The target, peptide methionine sulfoxide reductase MsrA: MAKATFGAGCFWGVEASFRQLHGVQDVAAGYEGGKLDNPTYRDVCTDLTGHAEVVEIDFNPDEIRFEQLLEAFFGLHDPTQLNRQGPDWGTQYRSVIFYHSPEQQTVAQAFIDRLTAEKRFPRPIVTQVVPAATFWRAEEYHQRYLEKRGLATCHI

The starting minibinder, 63 residues long: GFSVDAFFDRYAPYLPREATRETFRRIFAAYSAGARSDEERRRIGERMLRENSVNFRRNYLRR

Folding the sequences together gives this model.
Amino acid sequence: MAKATFGAGCFWGVEASFRQLHGVQDVAAGYEGGKLDNPTYRDVCTDLTGHAEVVEIDFNPDEIRFEQLLEAFFGLHDPTQLNRQGPDWGTQYRSVIFYHSPEQQTVAQAFIDRLTAEKRFPRPIVTQVVPAATFWRAEEYHQRYLEKRGLATCHI
Amino acid sequence: GFSVDAFFDRYAPYLPREATRETFRRIFAAYSAGARSDEERRRIGERMLRENSVNFRRNYLRR
């Protein structure tokens, strides 16, 4: 069992998207990257904590590779939007990869370099690649949010 | 000296409604735990705003 942590804007849809993937055993919505301990959603919405909304993924590397998670990550959001995702403005919505190993760092950077060389996106990729920090699990209201409302398999 | 509340009050108009004196004090305390002077505390506060707040950058710095 390995871990991966991504921020790609509002974590409701991101959580639902990763949970659908074969080889993903669990997904938790949370906050990561800022200095405030035990942050609430309201704290994060101050636009002052430095926390990103993230999902922390437990995956079986024999069933899904980290590179396949990266492909999903870059397919589900616009990684060229600095400190926002669509209509959601704030550092909480930033595109970010919190790596759990030097291998994940190397693979993530090589993946970004390849997408850049391929011109996959019309503007530069601004995704941050930084070491994993403490993951602060978000309030239970946010966990499986779309699933609880019967929307987990709805179109983007 | 440096007053965290006075600092916050100066910039509060450029921040989201969720940012209150109470939340700012708590977040600032986390960022300034190692600070040893009022000048260092002011610099930390300015860095917090500039680096963490899209609202501050857009509304105060016009970026």

The site centred on target residues Arg42 to Gly50, where a helix ran into a loop bearing the acidic Asp47 and hydrophobic Leu48. Target loops carrying Lys35, Leu36, Asn83 and Trp89 to Gln92 completed it. The binder met this surface with its second helix, the loop before it, and the junction of its third and fourth helices. All structures and effects here came from prediction rather than measurement, and real binding may differ.

## Candidate 1

Proline in place of Arg17 and lysine in place of Asn55 in the binder were expected to raise affinity. Loop position 17 made no steady contact either way. In helix 4, Lys55 kept the backbone hydrogen bond to target Asp47, but its side chain bonded to the backbone of target Trp89 instead of to Asp47. Neither swap could be credited alone, and both entered the parent sequence, the best design so far.

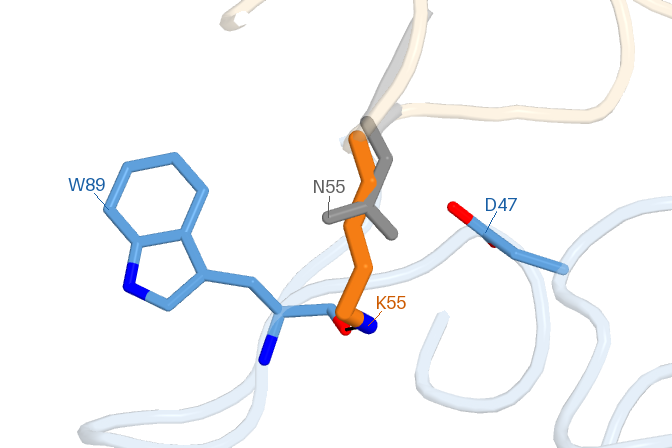
Lysine (orange) in place of binder Asn55 (gray), with target Asp47 and Trp89 (blue). In every panel, a dashed line is a polar contact in that particular model; the discussion ignores those that don't recur across predictions.

## Candidate 2

What glutamate in place of Tyr31 and leucine in place of Val54 produced was weaker predicted binding. In helix 2, Glu31 still touched target Lys35 but lost the tyrosine's packing and hydrogen bond with target Thr49. Leu54 kept valine's contacts, so the missing ring seemed the likelier cause. Both swaps were dropped.

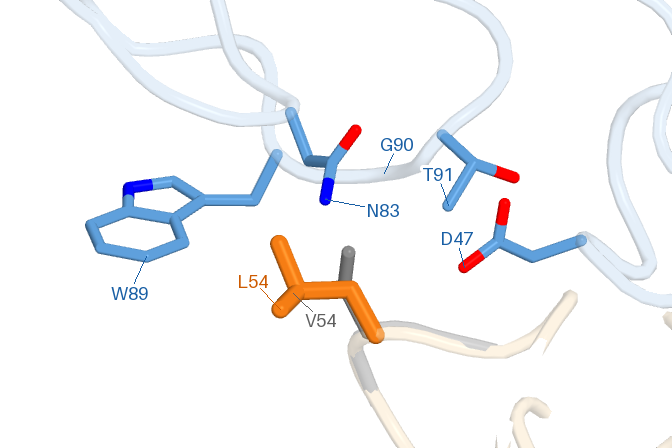
Leucine in place of Val54, with target Asp47, Asn83 and Trp89.

## Candidate 3

The binder was altered by asparagine in place of Glu18, and its modelled grip tightened. This loop position had rested against target Arg42, Cys45 and Thr46. The shorter amide kept the Thr46 contact and hydrogen-bonded to the Cys45 backbone, plausibly anchoring the loop better. The swap joined the parent sequence.

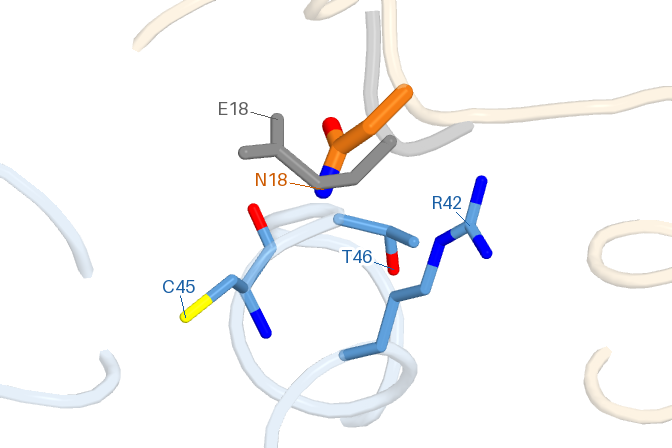
Asparagine in place of Glu18, with target Arg42, Cys45 and Thr46.

## Candidate 4

Asparagine in place of Lys55 was expected to lower affinity sharply. The backbone hydrogen bond to target Asp47 disappeared, and binder Ser53 lost its hold on that aspartate too. Lysine apparently helped position the whole junction, and it stayed.

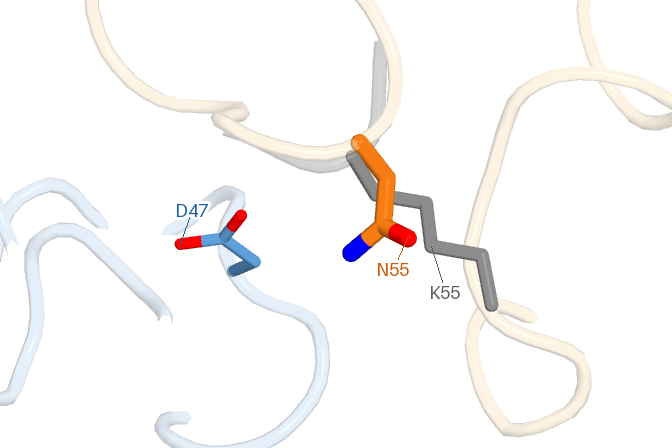
Asparagine in place of Lys55, with target Asp47.

## Candidate 5

Histidine in place of Ser53, leucine in place of Val54 and isoleucine in place of Arg58 produced much weaker predicted binding. Ser53 and Val54 had both hydrogen-bonded to target Asp47. The new binder could not be placed reliably, so its contacts offered no explanation, and it was discarded.

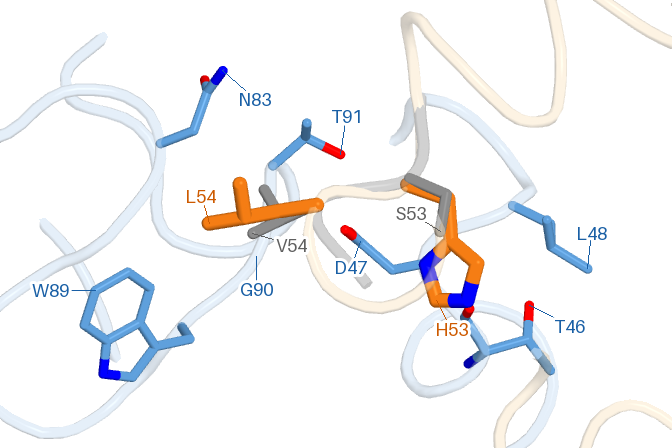
Histidine and leucine in place of Ser53 and Val54, with target Asp47, Leu48 and Trp89.

## Candidate 6

The binder received glutamate in place of Asn18, serine in place of Thr23 and tryptophan in place of Tyr31, and its predicted grip tightened. Trp31 still lay against target Lys35, but hydrogen-bonded to the target backbone at Leu48 instead of Thr49. Glu18 traded the hydrogen bond to target Cys45 for packing, while position 23 remained marginal. Binder Asn52 and Ser53 gained bonds to the target's Asp47 backbone. All three swaps were carried forward, their separate contributions unknown.

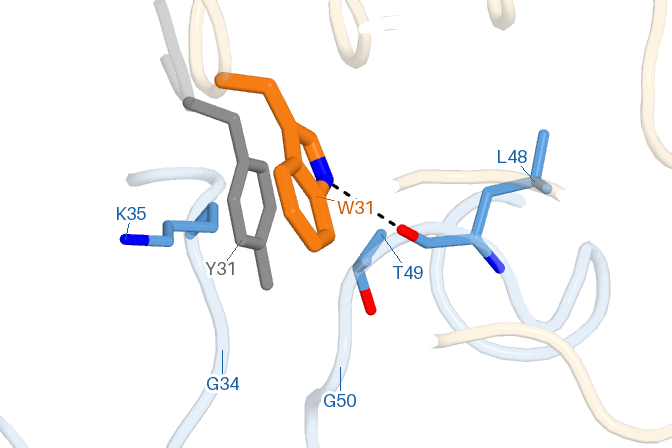
Tryptophan in place of Tyr31, with target Lys35, Leu48 and Thr49.

## Candidate 7

Glutamate in place of Lys55 was expected to lower affinity greatly. In the parent sequence, Lys55 now bonded to the backbone of target Cys45, besides packing and bonding with target Asp47. Glutamate only grazed Asp47, probably because like charges repel, and was not kept.

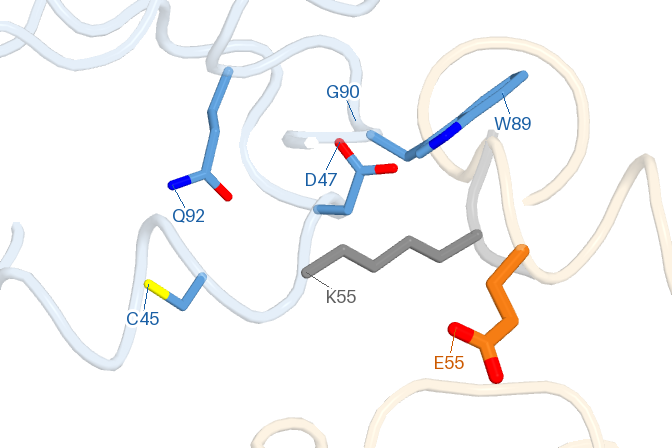
Glutamate in place of Lys55, with target Cys45 and Asp47.

## Candidate 8

What methionine in place of Ala19 and asparagine in place of Lys55 produced was far weaker computed binding. In the loop, Met19 kept alanine's contact with target Thr46 and also reached Leu48. However, Asn55 had no steady partner, and binder Pro16 and Glu18 lost their packing on the target helix. The added hydrophobic contact evidently could not compensate, and the parent sequence stood.

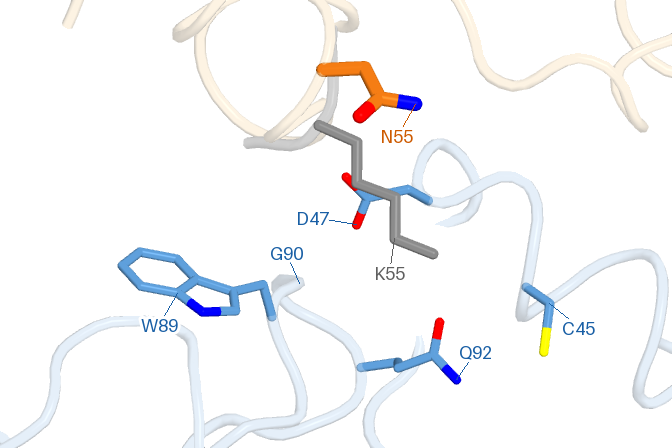
Asparagine in place of Lys55, with target Cys45 and Asp47.

## Candidate 9

With methionine in place of Ala19, arginine in place of Val54 and asparagine in place of Lys55, the modelled grip loosened greatly. Arg54 kept the backbone bond to target Asp47 and lay against target Trp89 instead of Asn83. Met19 again reached target Leu48, and Asn55 again lost the lysine's contacts. None was retained.

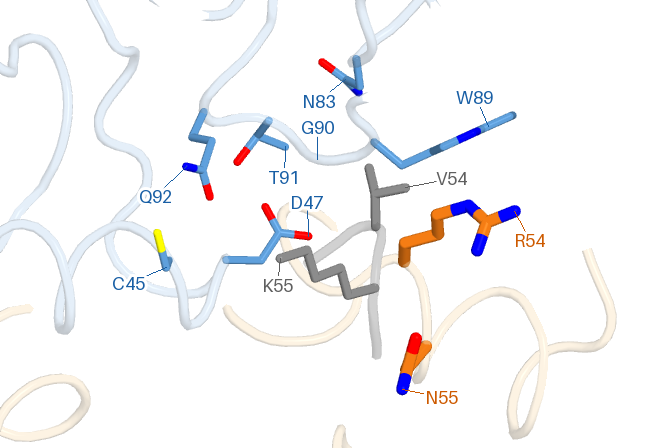
Arginine and asparagine in place of Val54 and Lys55, with target Asp47, Asn83 and Trp89.

## Candidate 10

Isoleucine in place of Glu18, lysine in place of Phe24 and histidine in place of Arg26 were expected to lower affinity severely. In helix 2, Phe24 had covered target Leu48 and Arg26 had formed a salt bridge with target Asp43. Losing these matched pairs may have mattered, but no trustworthy complex emerged to show it. The swaps were dropped.

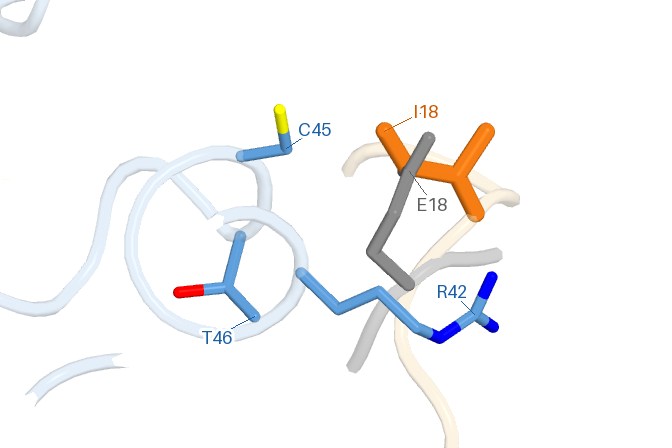
Isoleucine in place of Glu18, with target Arg42, Cys45 and Thr46.

## Candidate 11

What serine in place of Ala19 produced was weaker predicted binding. Alanine's methyl group had sat against target Thr46, whereas serine only brushed Thr46 and Leu48. A hydroxyl probably suited this small nonpolar contact less well, and alanine stayed.

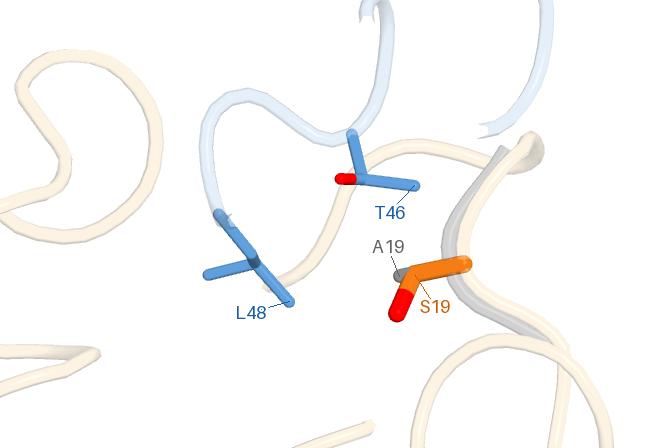
Serine in place of Ala19, with target Thr46 and Leu48.

## Candidate 12

The binder was altered by valine in place of Arg58, and its computed grip loosened greatly. Arginine had reached from helix 4 to target Trp89, and its long, cationic side chain is a common partner for aromatic rings. Valine, presumably too short, made no lasting contact and was rejected.

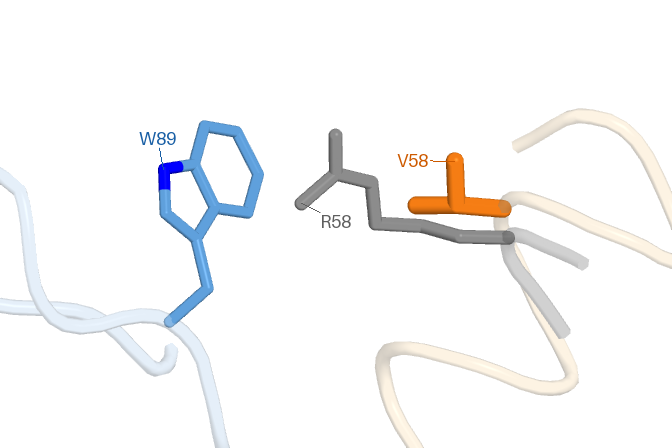
Valine in place of Arg58, with target Trp89.

## Candidate 13

Leucine in place of Ile27 was expected to lower affinity sharply. This helix 2 position still touched target Thr46, Leu48 and Thr49, and even added Leu36, so the contacts did not explain the loss. Isoleucine's branching may simply have fitted better, and it remained.

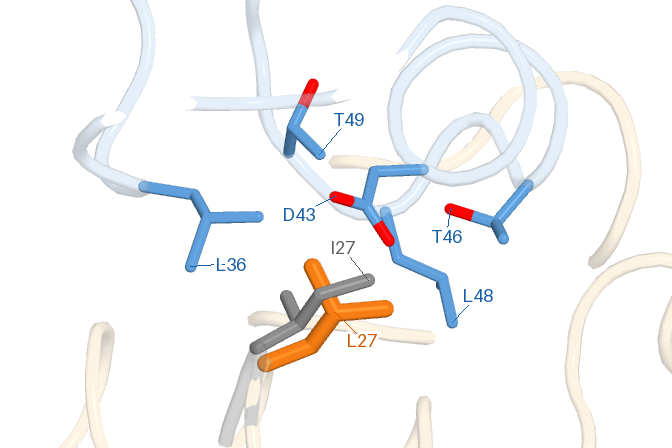
Leucine in place of Ile27, with target Leu36, Thr46, Leu48 and Thr49.

## Candidate 14

Glycine in place of Arg26, serine in place of Asn52 and aspartate in place of Ser53 produced far weaker predicted binding. The salt bridge to target Asp43 vanished, Ser52 merely packed against target Leu48, and binder positions 52 to 55 lost their hydrogen bonds to target Asp47. Repulsion between that aspartate and the new Asp53 may have contributed. The parent sequence was unchanged.

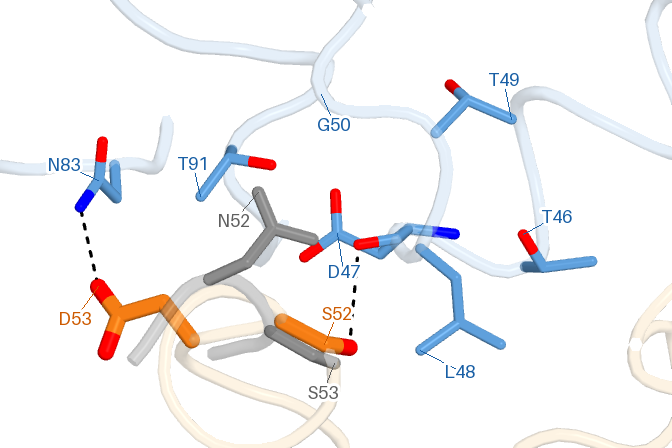
Serine and aspartate in place of Asn52 and Ser53, with target Asp47, Leu48 and Thr91.

## Candidate 15

The binder received tyrosine in place of Glu18, phenylalanine in place of Trp31 and alanine in place of Val54, and its modelled grip loosened greatly. Tyr18 added contact with target Arg42, and Ala54 touched target Gly90 instead of Asn83. Phe31 packed against target Lys35 and Thr49 but had no donor for the Leu48 backbone. Blame could not be apportioned, and all were dropped.

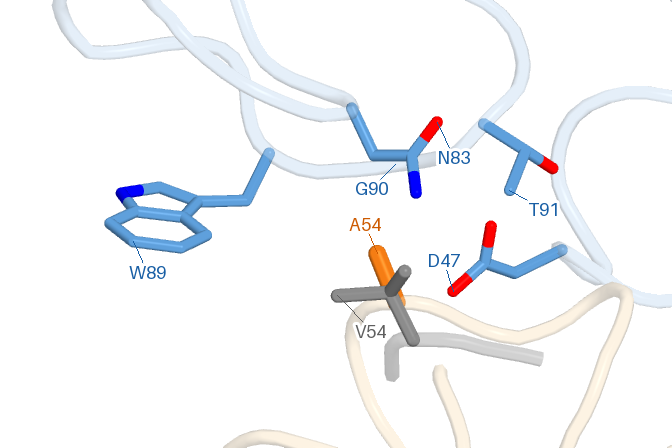
Alanine in place of Val54, with target Asp47, Asn83 and Gly90.

## Candidate 16

Asparagine in place of Lys55, now alone in the parent sequence carrying Trp31, was expected to lower affinity greatly. Asn55 hydrogen-bonded to target Asp47 but not to the Cys45 backbone, and binder Asn52 lost its bonds to the target backbone. Lysine stayed, its length and positive charge apparently offering more than a neutral amide could.

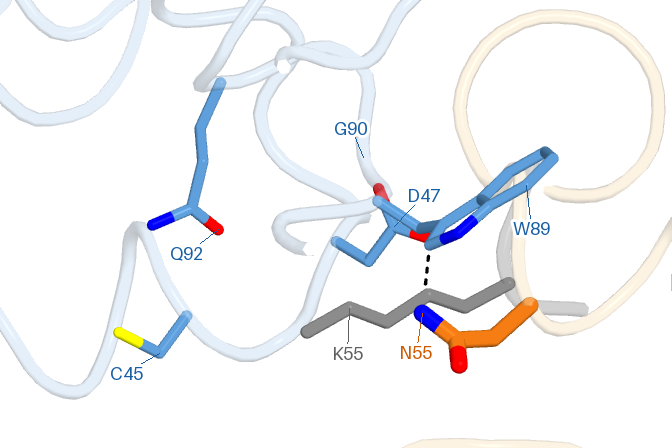
Asparagine in place of Lys55, with target Cys45, Asp47 and Trp89.

## Candidate 17

What valine in place of Glu18 produced was much weaker computed binding. Valine kept the contacts with target Cys45 and Thr46 and added Arg42, but binder Pro16 lost its packing and Asn52 its bonds to the target backbone. A branched, nonpolar residue may have shifted the loop. It was not kept.

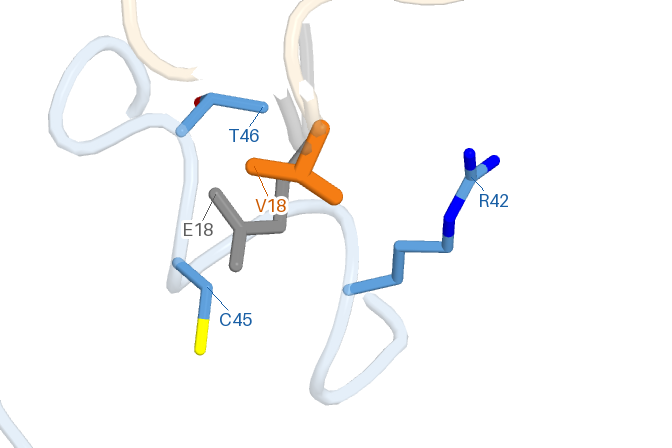
Valine in place of Glu18, with target Arg42, Cys45 and Thr46.

## Candidate 18

With asparagine in place of both Arg26 and Ser53, the predicted grip loosened severely. Asn26 could not form the salt bridge to target Asp43, and Asn53 lay against target Leu48 instead of bonding to Asp47. Either loss could have been responsible, and both swaps were discarded.

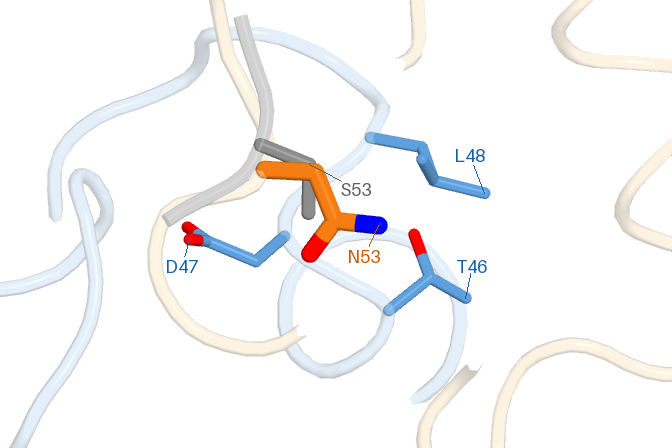
Asparagine in place of Ser53, with target Asp47 and Leu48.

## Candidate 19

Glycine in place of Glu18 was expected to lower affinity sharply. Packing against target Cys45 and Thr46 gave way to faint contact with Arg42 and Thr46, and binder Asn52 again lost its hydrogen bonds. Without a side chain here, the loop was perhaps too flexible. Glutamate stayed.

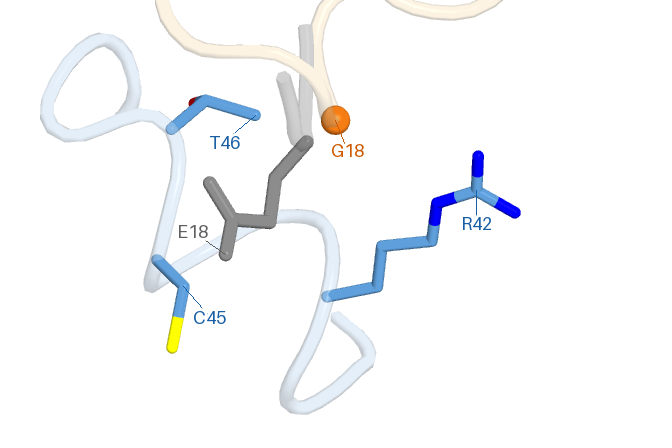
Glycine in place of Glu18, with target Arg42, Cys45 and Thr46.

## What the target favored

The best design was candidate 6: GFSVDAFFDRYAPYLPPEATRESFRRIFAAWSAGARSDEERRRIGERMLRENSVKFRRNYLRR

It differed from the start by Pro17, Ser23, Trp31 and Lys55, and its predicted binding was far stronger.

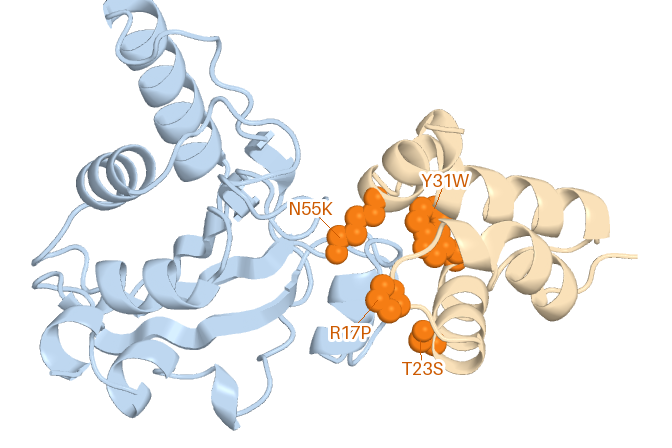
The final complex, with the target pale blue, the binder pale orange and side chains that differ from the start as orange spheres.

The predictions favored a binder that surrounded target Asp47 with hydrogen bonds, from Asn52, a small Ser53 and the backbone of positions 54 and 55. Single swaps supported long, positive side chains at 55 and 58, the latter against target Trp89, along with isoleucine at 27 and alanine at 19. Position 18 did best when polar, with asparagine ahead of glutamate in their only direct comparison. Combined swaps suggested, less firmly, keeping Phe24 on target Leu48, Arg26 opposite target Asp43, and an aromatic hydrogen-bond donor at 31.

The predictions disfavored acidic residues beside target Asp47, shorter side chains at 55 or 58, and valine or glycine at 18. Extra packing did not make up for a disrupted hydrogen-bond network around the target's Asp47 loop.